The binder covers a largely helical surface of a putative phage-associated repressor from Mammaliicoccus, where charged and polar side chains surround an exposed leucine. It is a nanobody (VHH), and both chains are numbered sequentially, without an antibody numbering scheme.

Target sequence, possibly one domain of the protein: MVSENKLSEQISLLRTKNGWTQQKLADELQVSKQSISYWETGRKAPKMKKIEEMAKLFNVSVSYILDGKSNSTYNSTAETIAAHLDGELTEDELQKVLEYVDFIKHQSK

Starting nanobody: QVQLQESGGGLVQPGGSLRLSCAASGSISSLKLMGWYRQPPGKQREWVATIFGSGTTAYADSVKGRFAISRDNAKNTVYLQMNDLKPEDTAVYYCNAEKDTDESWGQGTQVTVSS

The predicted pose of the binder on its target:
Amino acid sequence: MVSENKLSEQISLLRTKNGWTQQKLADELQVSKQSISYWETGRKAPKMKKIEEMAKLFNVSVSYILDGKSNSTYNSTAETIAAHLDGELTEDELQKVLEYVDFIKHQSK
Amino acid sequence: QVQLQESGGGLVQPGGSLRLSCAASGSISSLKLMGWYRQPPGKQREWVATIFGSGTTAYADSVKGRFAISRDNAKNTVYLQMNDLKPEDTAVYYCNAEKDTDESWGQGTQVTVSS
Repeated sequence: MVSENKLSEQISLLRTKNGWTQQKLADELQVSKQSISYWETGRKAPKMKKIEEMAKLFNVSVSYILDGKSNSTYNSTAETIAAHLDGELTEDELQKVLEYVDFIKHQSK
Repeated sequence: QVQLQESGGGLVQPGGSLRLSCAASGSISSLKLMGWYRQPPGKQREWVATIFGSGTTAYADSVKGRFAISRDNAKNTVYLQMNDLKPEDTAVYYCNAEKDTDESWGQGTQVTVSS
């Protein structure tokens, strides 16, 4: 079973823990404030490259940003597949891709 | 923009408990998050706990296992149950809420844990 914070919630948490406005985070990542708002409401997920940038910015693992866990729950294949999808995914769509690849990789063969 | 009012602060002995309340002027069910921060004497404000619209919670390491954040949407109130209080928990505690890009803060309530 996966118990997790949503990606949108993790972004908000990390930003607010640092005392940052959405504009400050947008400036650090060189994106629009609207992009931050879309990410924090779950309307769009950031691309994996931006998630990696946030991990460095907040000094946390990518897994911690994705679902609130410090240990990796997703493999590099899942992240690579998600990064190659055309257009921006919603939070739900990104989660489904990561879970599906993880499910397949952990099935007994 | 929601208005926030904290209450429940006071003087307590080490090992004691307090329950802080944060009453909102409007519905809290549409808020992205609500949280508690504290400012110890002579120090910067620091994060304590957050509750999201989903009901998910997160805590600072220094309070995990001792503090619990909860909410009552019918009363538009968020609570911070503080158990096993220590002198280091002495601070002004602030309630915070966010909706989209809007941010609201309460006026603060003093918690003093004296030996």

At the outset, binder Phe52, Ser54 and Ala58 in CDR2 meet target Glu9 and Leu13, while framework residues Tyr37 and Trp47 reach target Leu13, Thr16 and Lys17. Binder Lys32 in CDR1 and Glu98 and Thr101 in CDR3 face target Arg15, Lys33 and Glu40.

All structures and binding effects here are computed estimates that await experimental confirmation. Each trial modifies the baseline, the best design so far, and its swaps are kept only if they improve on it.

## Trial 1: L33Y/F52R/T101Q

L33Y/F52R/T101Q probably leaves the binder holding the target far less tightly, and no reliable pose emerges. In the baseline, binder Leu33 grazes target Ser12, Phe52 rests on target Glu9 and Leu13, and Thr101 lies against target Lys33. Arginine may be a poor partner for Leu13, but the three effects cannot be separated.

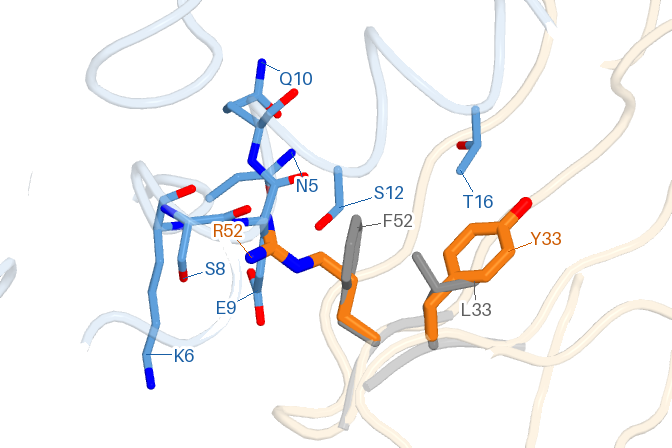
F52R and L33Y overlaid on the baseline pose near target Glu9, Ser12 and Thr16, with old side chains gray, new ones orange and target residues blue. These views use one predicted model apiece and draw its polar contacts as dashes; a bond that most other predictions lack is treated as absent in the text.

## Trial 2: F52W

Against the baseline, F52W likely wins on binding and is carried forward. Tryptophan keeps phenylalanine's packing on target Glu9 and Leu13 and adds a hydrogen bond to Ser12. Binder Thr56 also gains packing and a hydrogen bond with target Glu9. The indole appears to suit this partly polar patch by combining a broad nonpolar face with a hydrogen-bond donor.

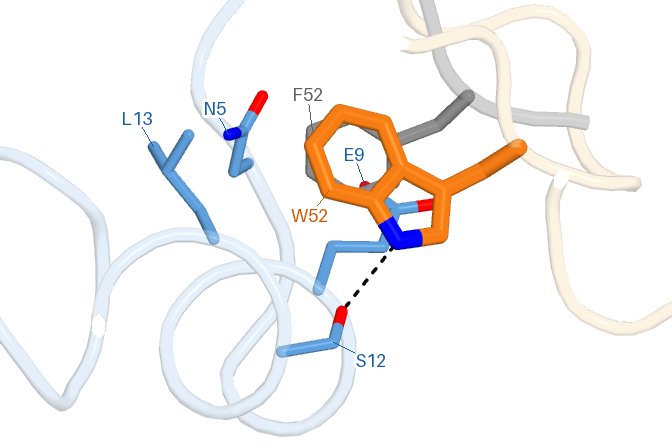
F52W with target Asn5, Glu9, Ser12 and Leu13.

## Trial 3: K32H

In silico, the K32H variant's affinity is on par with the baseline, so lysine stays. Both residues pack on target Glu40 and Thr41. Histidine trades the salt bridge with Glu40 for a hydrogen bond to its backbone and removes a positive charge near target Arg15. These gains and losses may cancel.

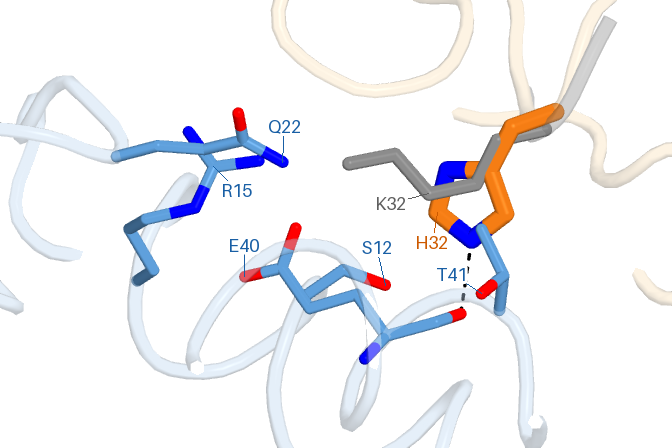
K32H with target Arg15, Glu40 and Thr41.

## Trial 4: D100K

D100K probably loosens the binder's hold. In CDR3, Asp100 forms a salt bridge with target Arg43 and backbone hydrogen bonds to Gln22 and Ser37. Lysine keeps only the Gln22 bond, and its positive charge is presumably unwelcome near Arg43.

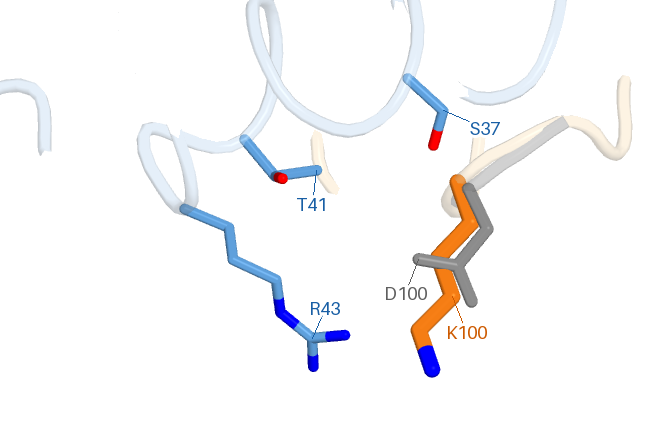
D100K with target Ser37, Thr41 and Arg43.

## Trial 5: L33H

L33H likely loses to the baseline on binding by a wide margin, with no dependable pose. Leucine's light touch on target Ser12 does not explain so large an effect. This CDR1 residue may instead help shape the binder's own surface.

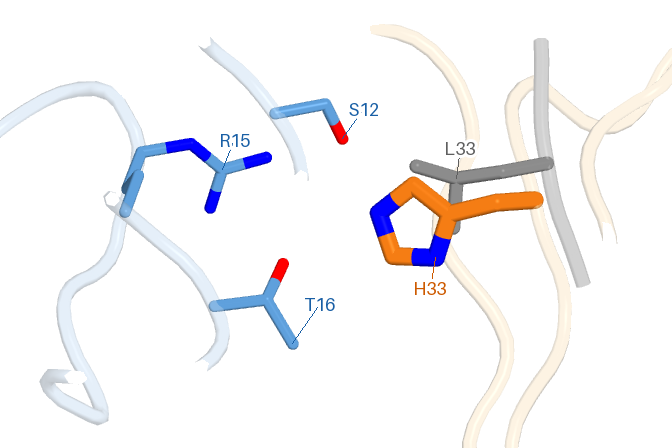
L33H with target Ser12, Arg15 and Thr16.

## Trial 6: K32R

In silico, the K32R variant's affinity falls far below the baseline, and its placement is uncertain. Arginine preserves the charge that pairs lysine with target Glu40. Its longer, broader side chain may fit poorly against target Glu40 and Thr41 or come too close to Arg15.

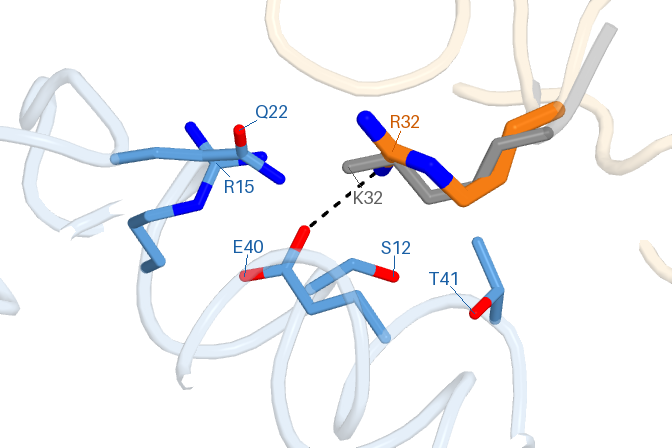
K32R with target Arg15, Glu40 and Thr41.

## Trial 7: W52Y/D100F/E103R

W52Y/D100F/E103R probably weakens binding sharply, leaving no credible pose. It replaces the indole that bonds to target Ser12 and the carboxylate that pairs with target Arg43. Binder Glu103, in CDR3, has no steady target contact to lose. No swap can be singled out.

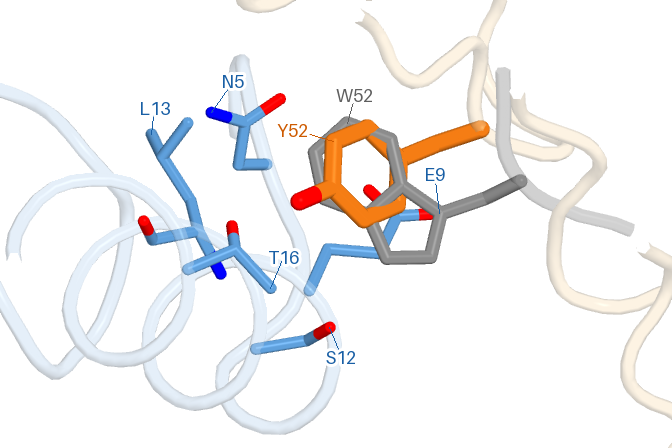
W52Y with target Glu9, Ser12 and Leu13.

## Trial 8: T56H

Against the baseline, T56H likely comes out ahead on binding and is adopted. Threonine at this CDR2 position contacts only target Glu9. Histidine packs on target Glu4, Asn5 and Glu9 and hydrogen bonds to the last two. Its larger polar ring seems to extend the interface onto the target's N-terminal loop.

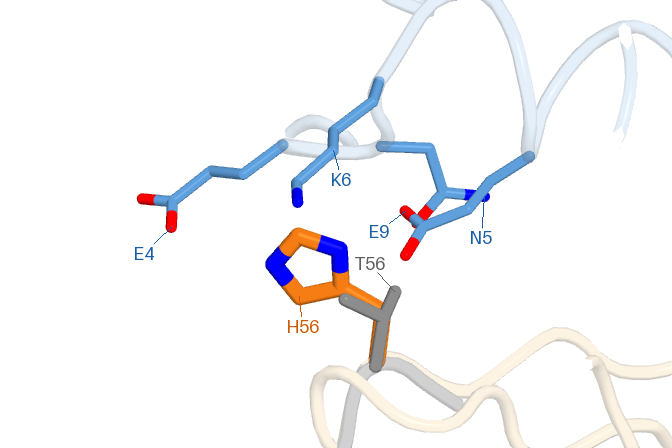
T56H with target Glu4, Asn5 and Glu9.

## Trial 9: D100E

The D100E variant's computed affinity roughly matches the baseline, so aspartate stays. Both acids form a salt bridge with target Arg43 and a backbone hydrogen bond to Gln22. The extra methylene apparently makes little difference.

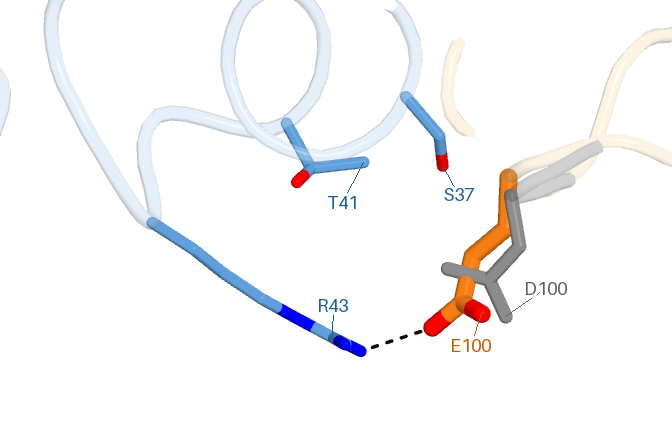
D100E with target Ser37, Thr41 and Arg43.

## Trial 10: L33M/S54G/A58L

L33M/S54G/A58L probably leaves the binder much more weakly bound, and no pose can be trusted. Glycine lacks the hydroxyl that Ser54 offers target Glu9, and leucine adds bulk where Ala58 meets target Leu13. Either could matter, as could replacing Leu33.

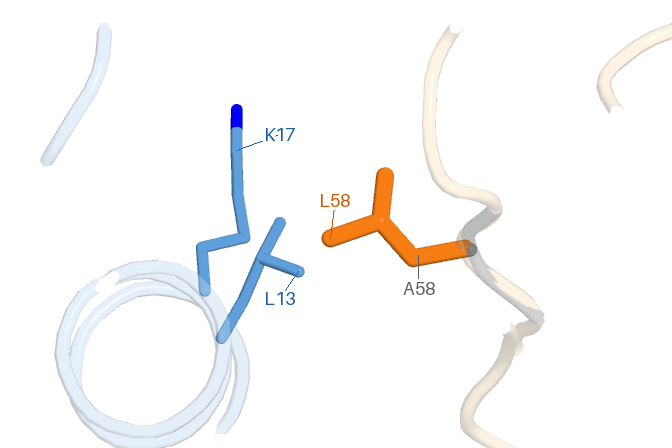
A58L overlaid on the baseline pose beside target Leu13 and Lys17.

## Trial 11: K32Y/E98S/T101Q

Against the baseline, K32Y/E98S/T101Q likely loses heavily on binding and finds no convincing pose. The swaps remove two salt-bridging residues, Lys32 opposite target Glu40 and Glu98 opposite target Arg15, and alter the side chain resting on target Lys33. Losing both charge pairs is a plausible cause, though it is not isolated.

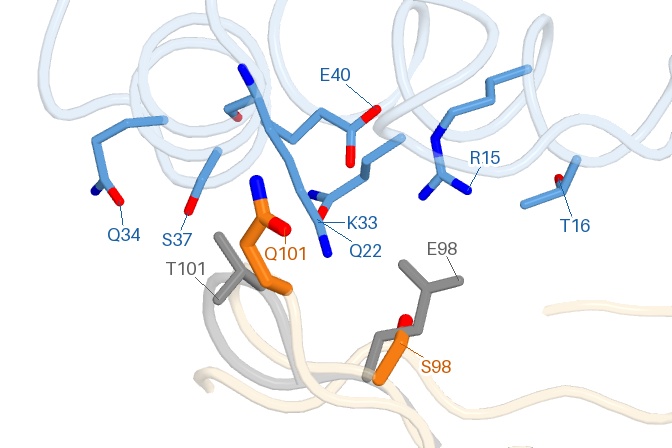
T101Q and E98S overlaid on the baseline pose near target Arg15, Lys33 and Glu40.

## Trial 12: S54R

In silico, the S54R variant's affinity declines relative to the baseline. Serine's hydrogen bond to target Glu9 becomes a salt bridge, but the arginine also lies against the positively charged target Lys6. Repulsion there may outweigh the new charge pair.

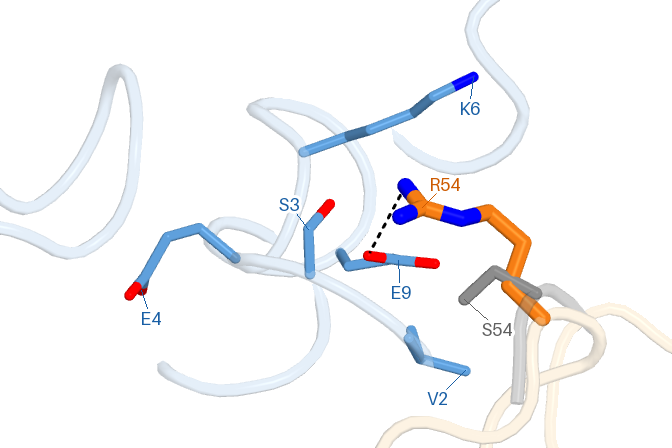
S54R with target Lys6 and Glu9.

## Trial 13: K32H/A58K/D100G

K32H/A58K/D100G probably tightens binding, and all three swaps enter the baseline. His32 packs on target Thr41, giving up lysine's Glu40 contacts and its like-charge approach to Arg15. Lys58 keeps alanine's contact with target Leu13 and also reaches Asn5. Gly100 loses the salt bridge with target Arg43 but makes backbone hydrogen bonds to Ser37 as well as Gln22.

Elsewhere, binder Trp52 gains packing on target Asn5, and Thr101 gains a backbone hydrogen bond to target Lys33. Glycine's flexibility may help CDR3 settle, but the credit belongs to the combination; K32H alone made no clear difference in an earlier baseline.

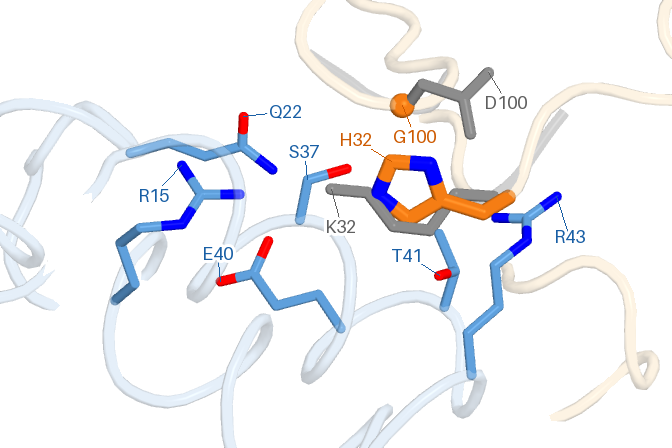
D100G and K32H with target Gln22, Ser37, Glu40, Thr41 and Arg43.

## Trial 14: L33F/S54N/E98I

L33F/S54N/E98I likely trails the baseline badly on binding, without a reliable pose. Isoleucine cannot reproduce the salt bridge from Glu98 to target Arg15. The other swaps alter the binder's contacts with target Ser12 and Glu9, so the cause remains unresolved.

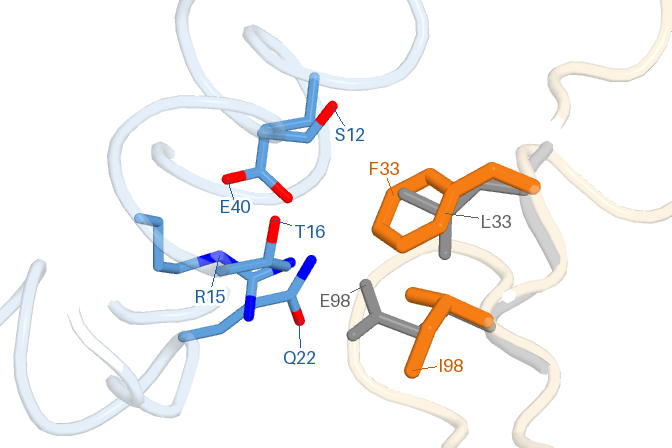
E98I and L33F overlaid on the baseline pose near target Ser12, Arg15 and Glu40.

## Trial 15: E98Y

The E98Y variant's computed affinity drops steeply, and its orientation on the target is unclear. Glu98 pairs with target Arg15 despite lying near the like-charged Glu40. The result with a bulky, neutral ring suggests that this salt bridge, or glutamate's fit, is worth that repulsion.

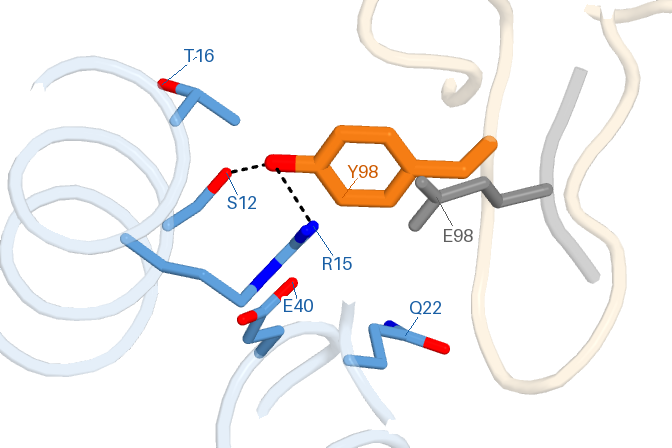
E98Y with target Arg15, Gln22 and Glu40.

## Trial 16: H32Y/W52H/G100N

H32Y/W52H/G100N probably makes binding far weaker, and no dependable pose results. Histidine offers less surface than Trp52 spreads over target Asn5, Glu9 and Leu13. Tyrosine adds bulk beside target Thr41, and asparagine may restrict the backbone that bonds to target Gln22 and Ser37. Their shares of the loss are unknown.

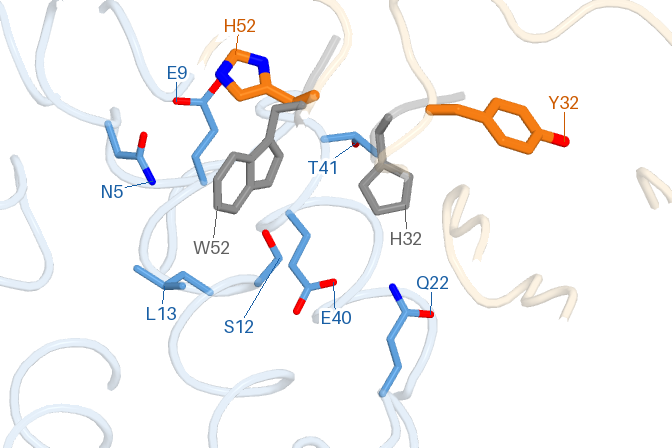
W52H and H32Y overlaid on the baseline pose near target Glu9, Ser12, Leu13 and Thr41.

## Trial 17: H56T

Against the baseline, the reversion H56T likely loses on binding. His56 now packs on target Ser3, Asn5 and Glu9 and hydrogen bonds to Glu9 and to Ser3, including its backbone. Threonine retains only the Glu9 contacts, and binder Trp52 and Lys58 also lose touch with target Asn5. Histidine thus appears to support its neighbors' contacts too.

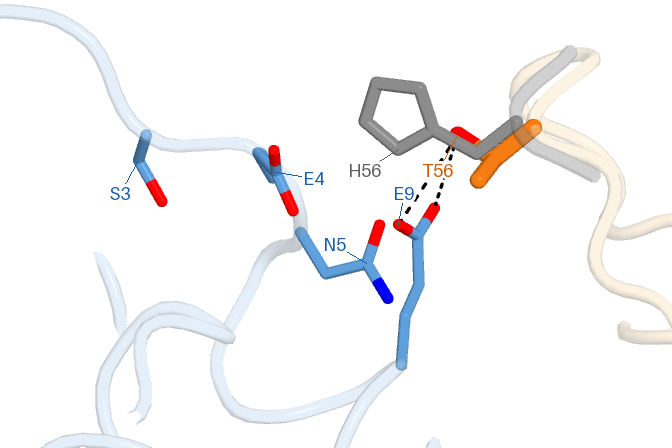
H56T with target Ser3, Asn5 and Glu9.

## Trial 18: L33E

In silico, the L33E variant's affinity is far below the baseline, with no credible pose. Again, leucine's slight contact with target Ser12 explains little. Like histidine, glutamate may be too polar or wrongly shaped for this position.

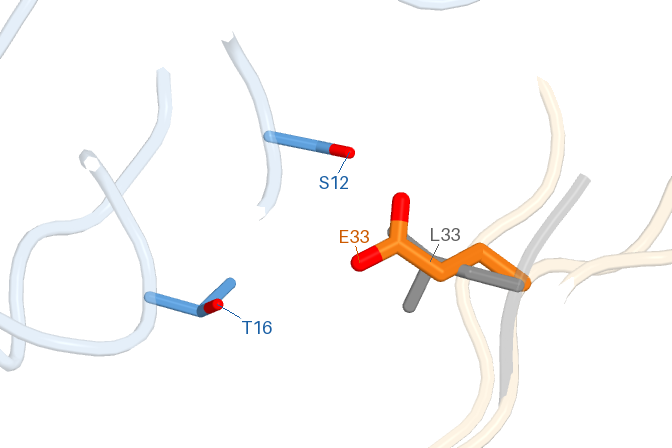
L33E overlaid on the baseline pose beside target Ser12 and Thr16.

## Trial 19: E98R

E98R probably leaves the binder far less tightly bound, and its pose is unresolved. Arginine could in principle pair with target Glu40, but it replaces glutamate's attraction to target Arg15 with a like charge. Together with E98Y, this points to Arg15 as the more important partner.

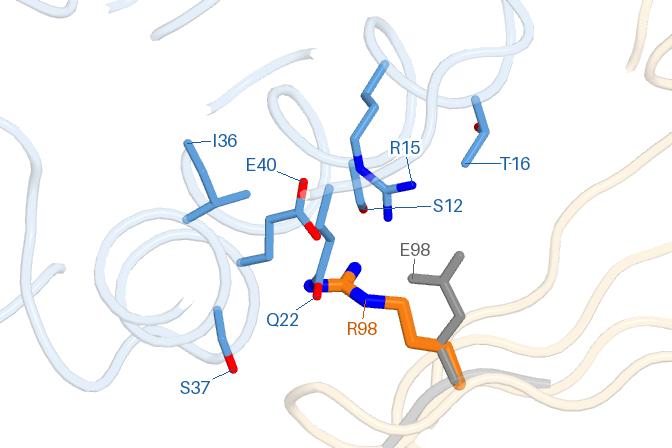
E98R with target Arg15 and Glu40.

## Final design and the target's preferences

The best design is that of trial 13, carrying K32H/F52W/T56H/A58K/D100G. Its predicted binding is far better than that of the start, and its interface is modelled with moderate confidence.

Final sequence: QVQLQESGGGLVQPGGSLRLSCAASGSISSLHLMGWYRQPPGKQREWVATIWGSGHTKYADSVKGRFAISRDNAKNTVYLQMNDLKPEDTAVYYCNAEKGTDESWGQGTQVTVSS

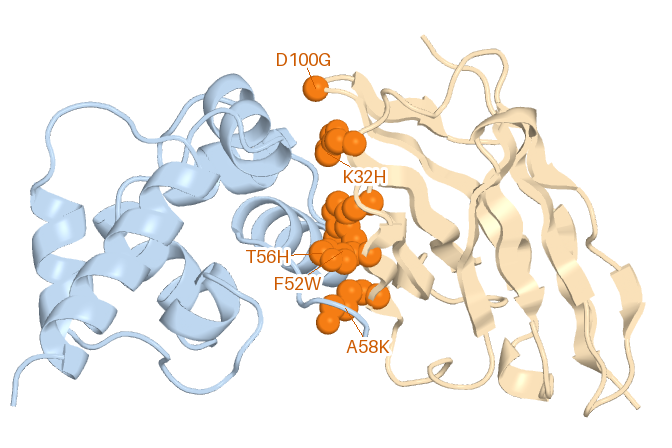
The final complex, with the target pale blue, the binder pale orange and side chains that differ from the start as orange spheres.

The predictions favor a CDR2 that combines packing with hydrogen bonding: tryptophan at binder position 52 over target Glu9, Ser12 and Leu13, histidine at 56 reaching the N-terminal loop, and a small hydroxyl at 54 facing Glu9. Binder Lys58 and the untested Trp47 add to the cover over target Leu13.

Across the rest of the interface, they favor glutamate at binder position 98 opposite target Arg15, leucine at 33, and histidine or lysine at 32 beside target Thr41. Position 100 makes backbone bonds and accepts either acid, or glycine in combination with His32 and Lys58. Thr101, never varied alone, rests on target Lys33 and Gln34.

The swaps to avoid, by these predictions, are polar replacements for binder Leu33, tyrosine at 98, and arginine at 32, 54 or 98 or lysine at 100, where a positive side chain would lie near target Lys6, Arg15 or Arg43.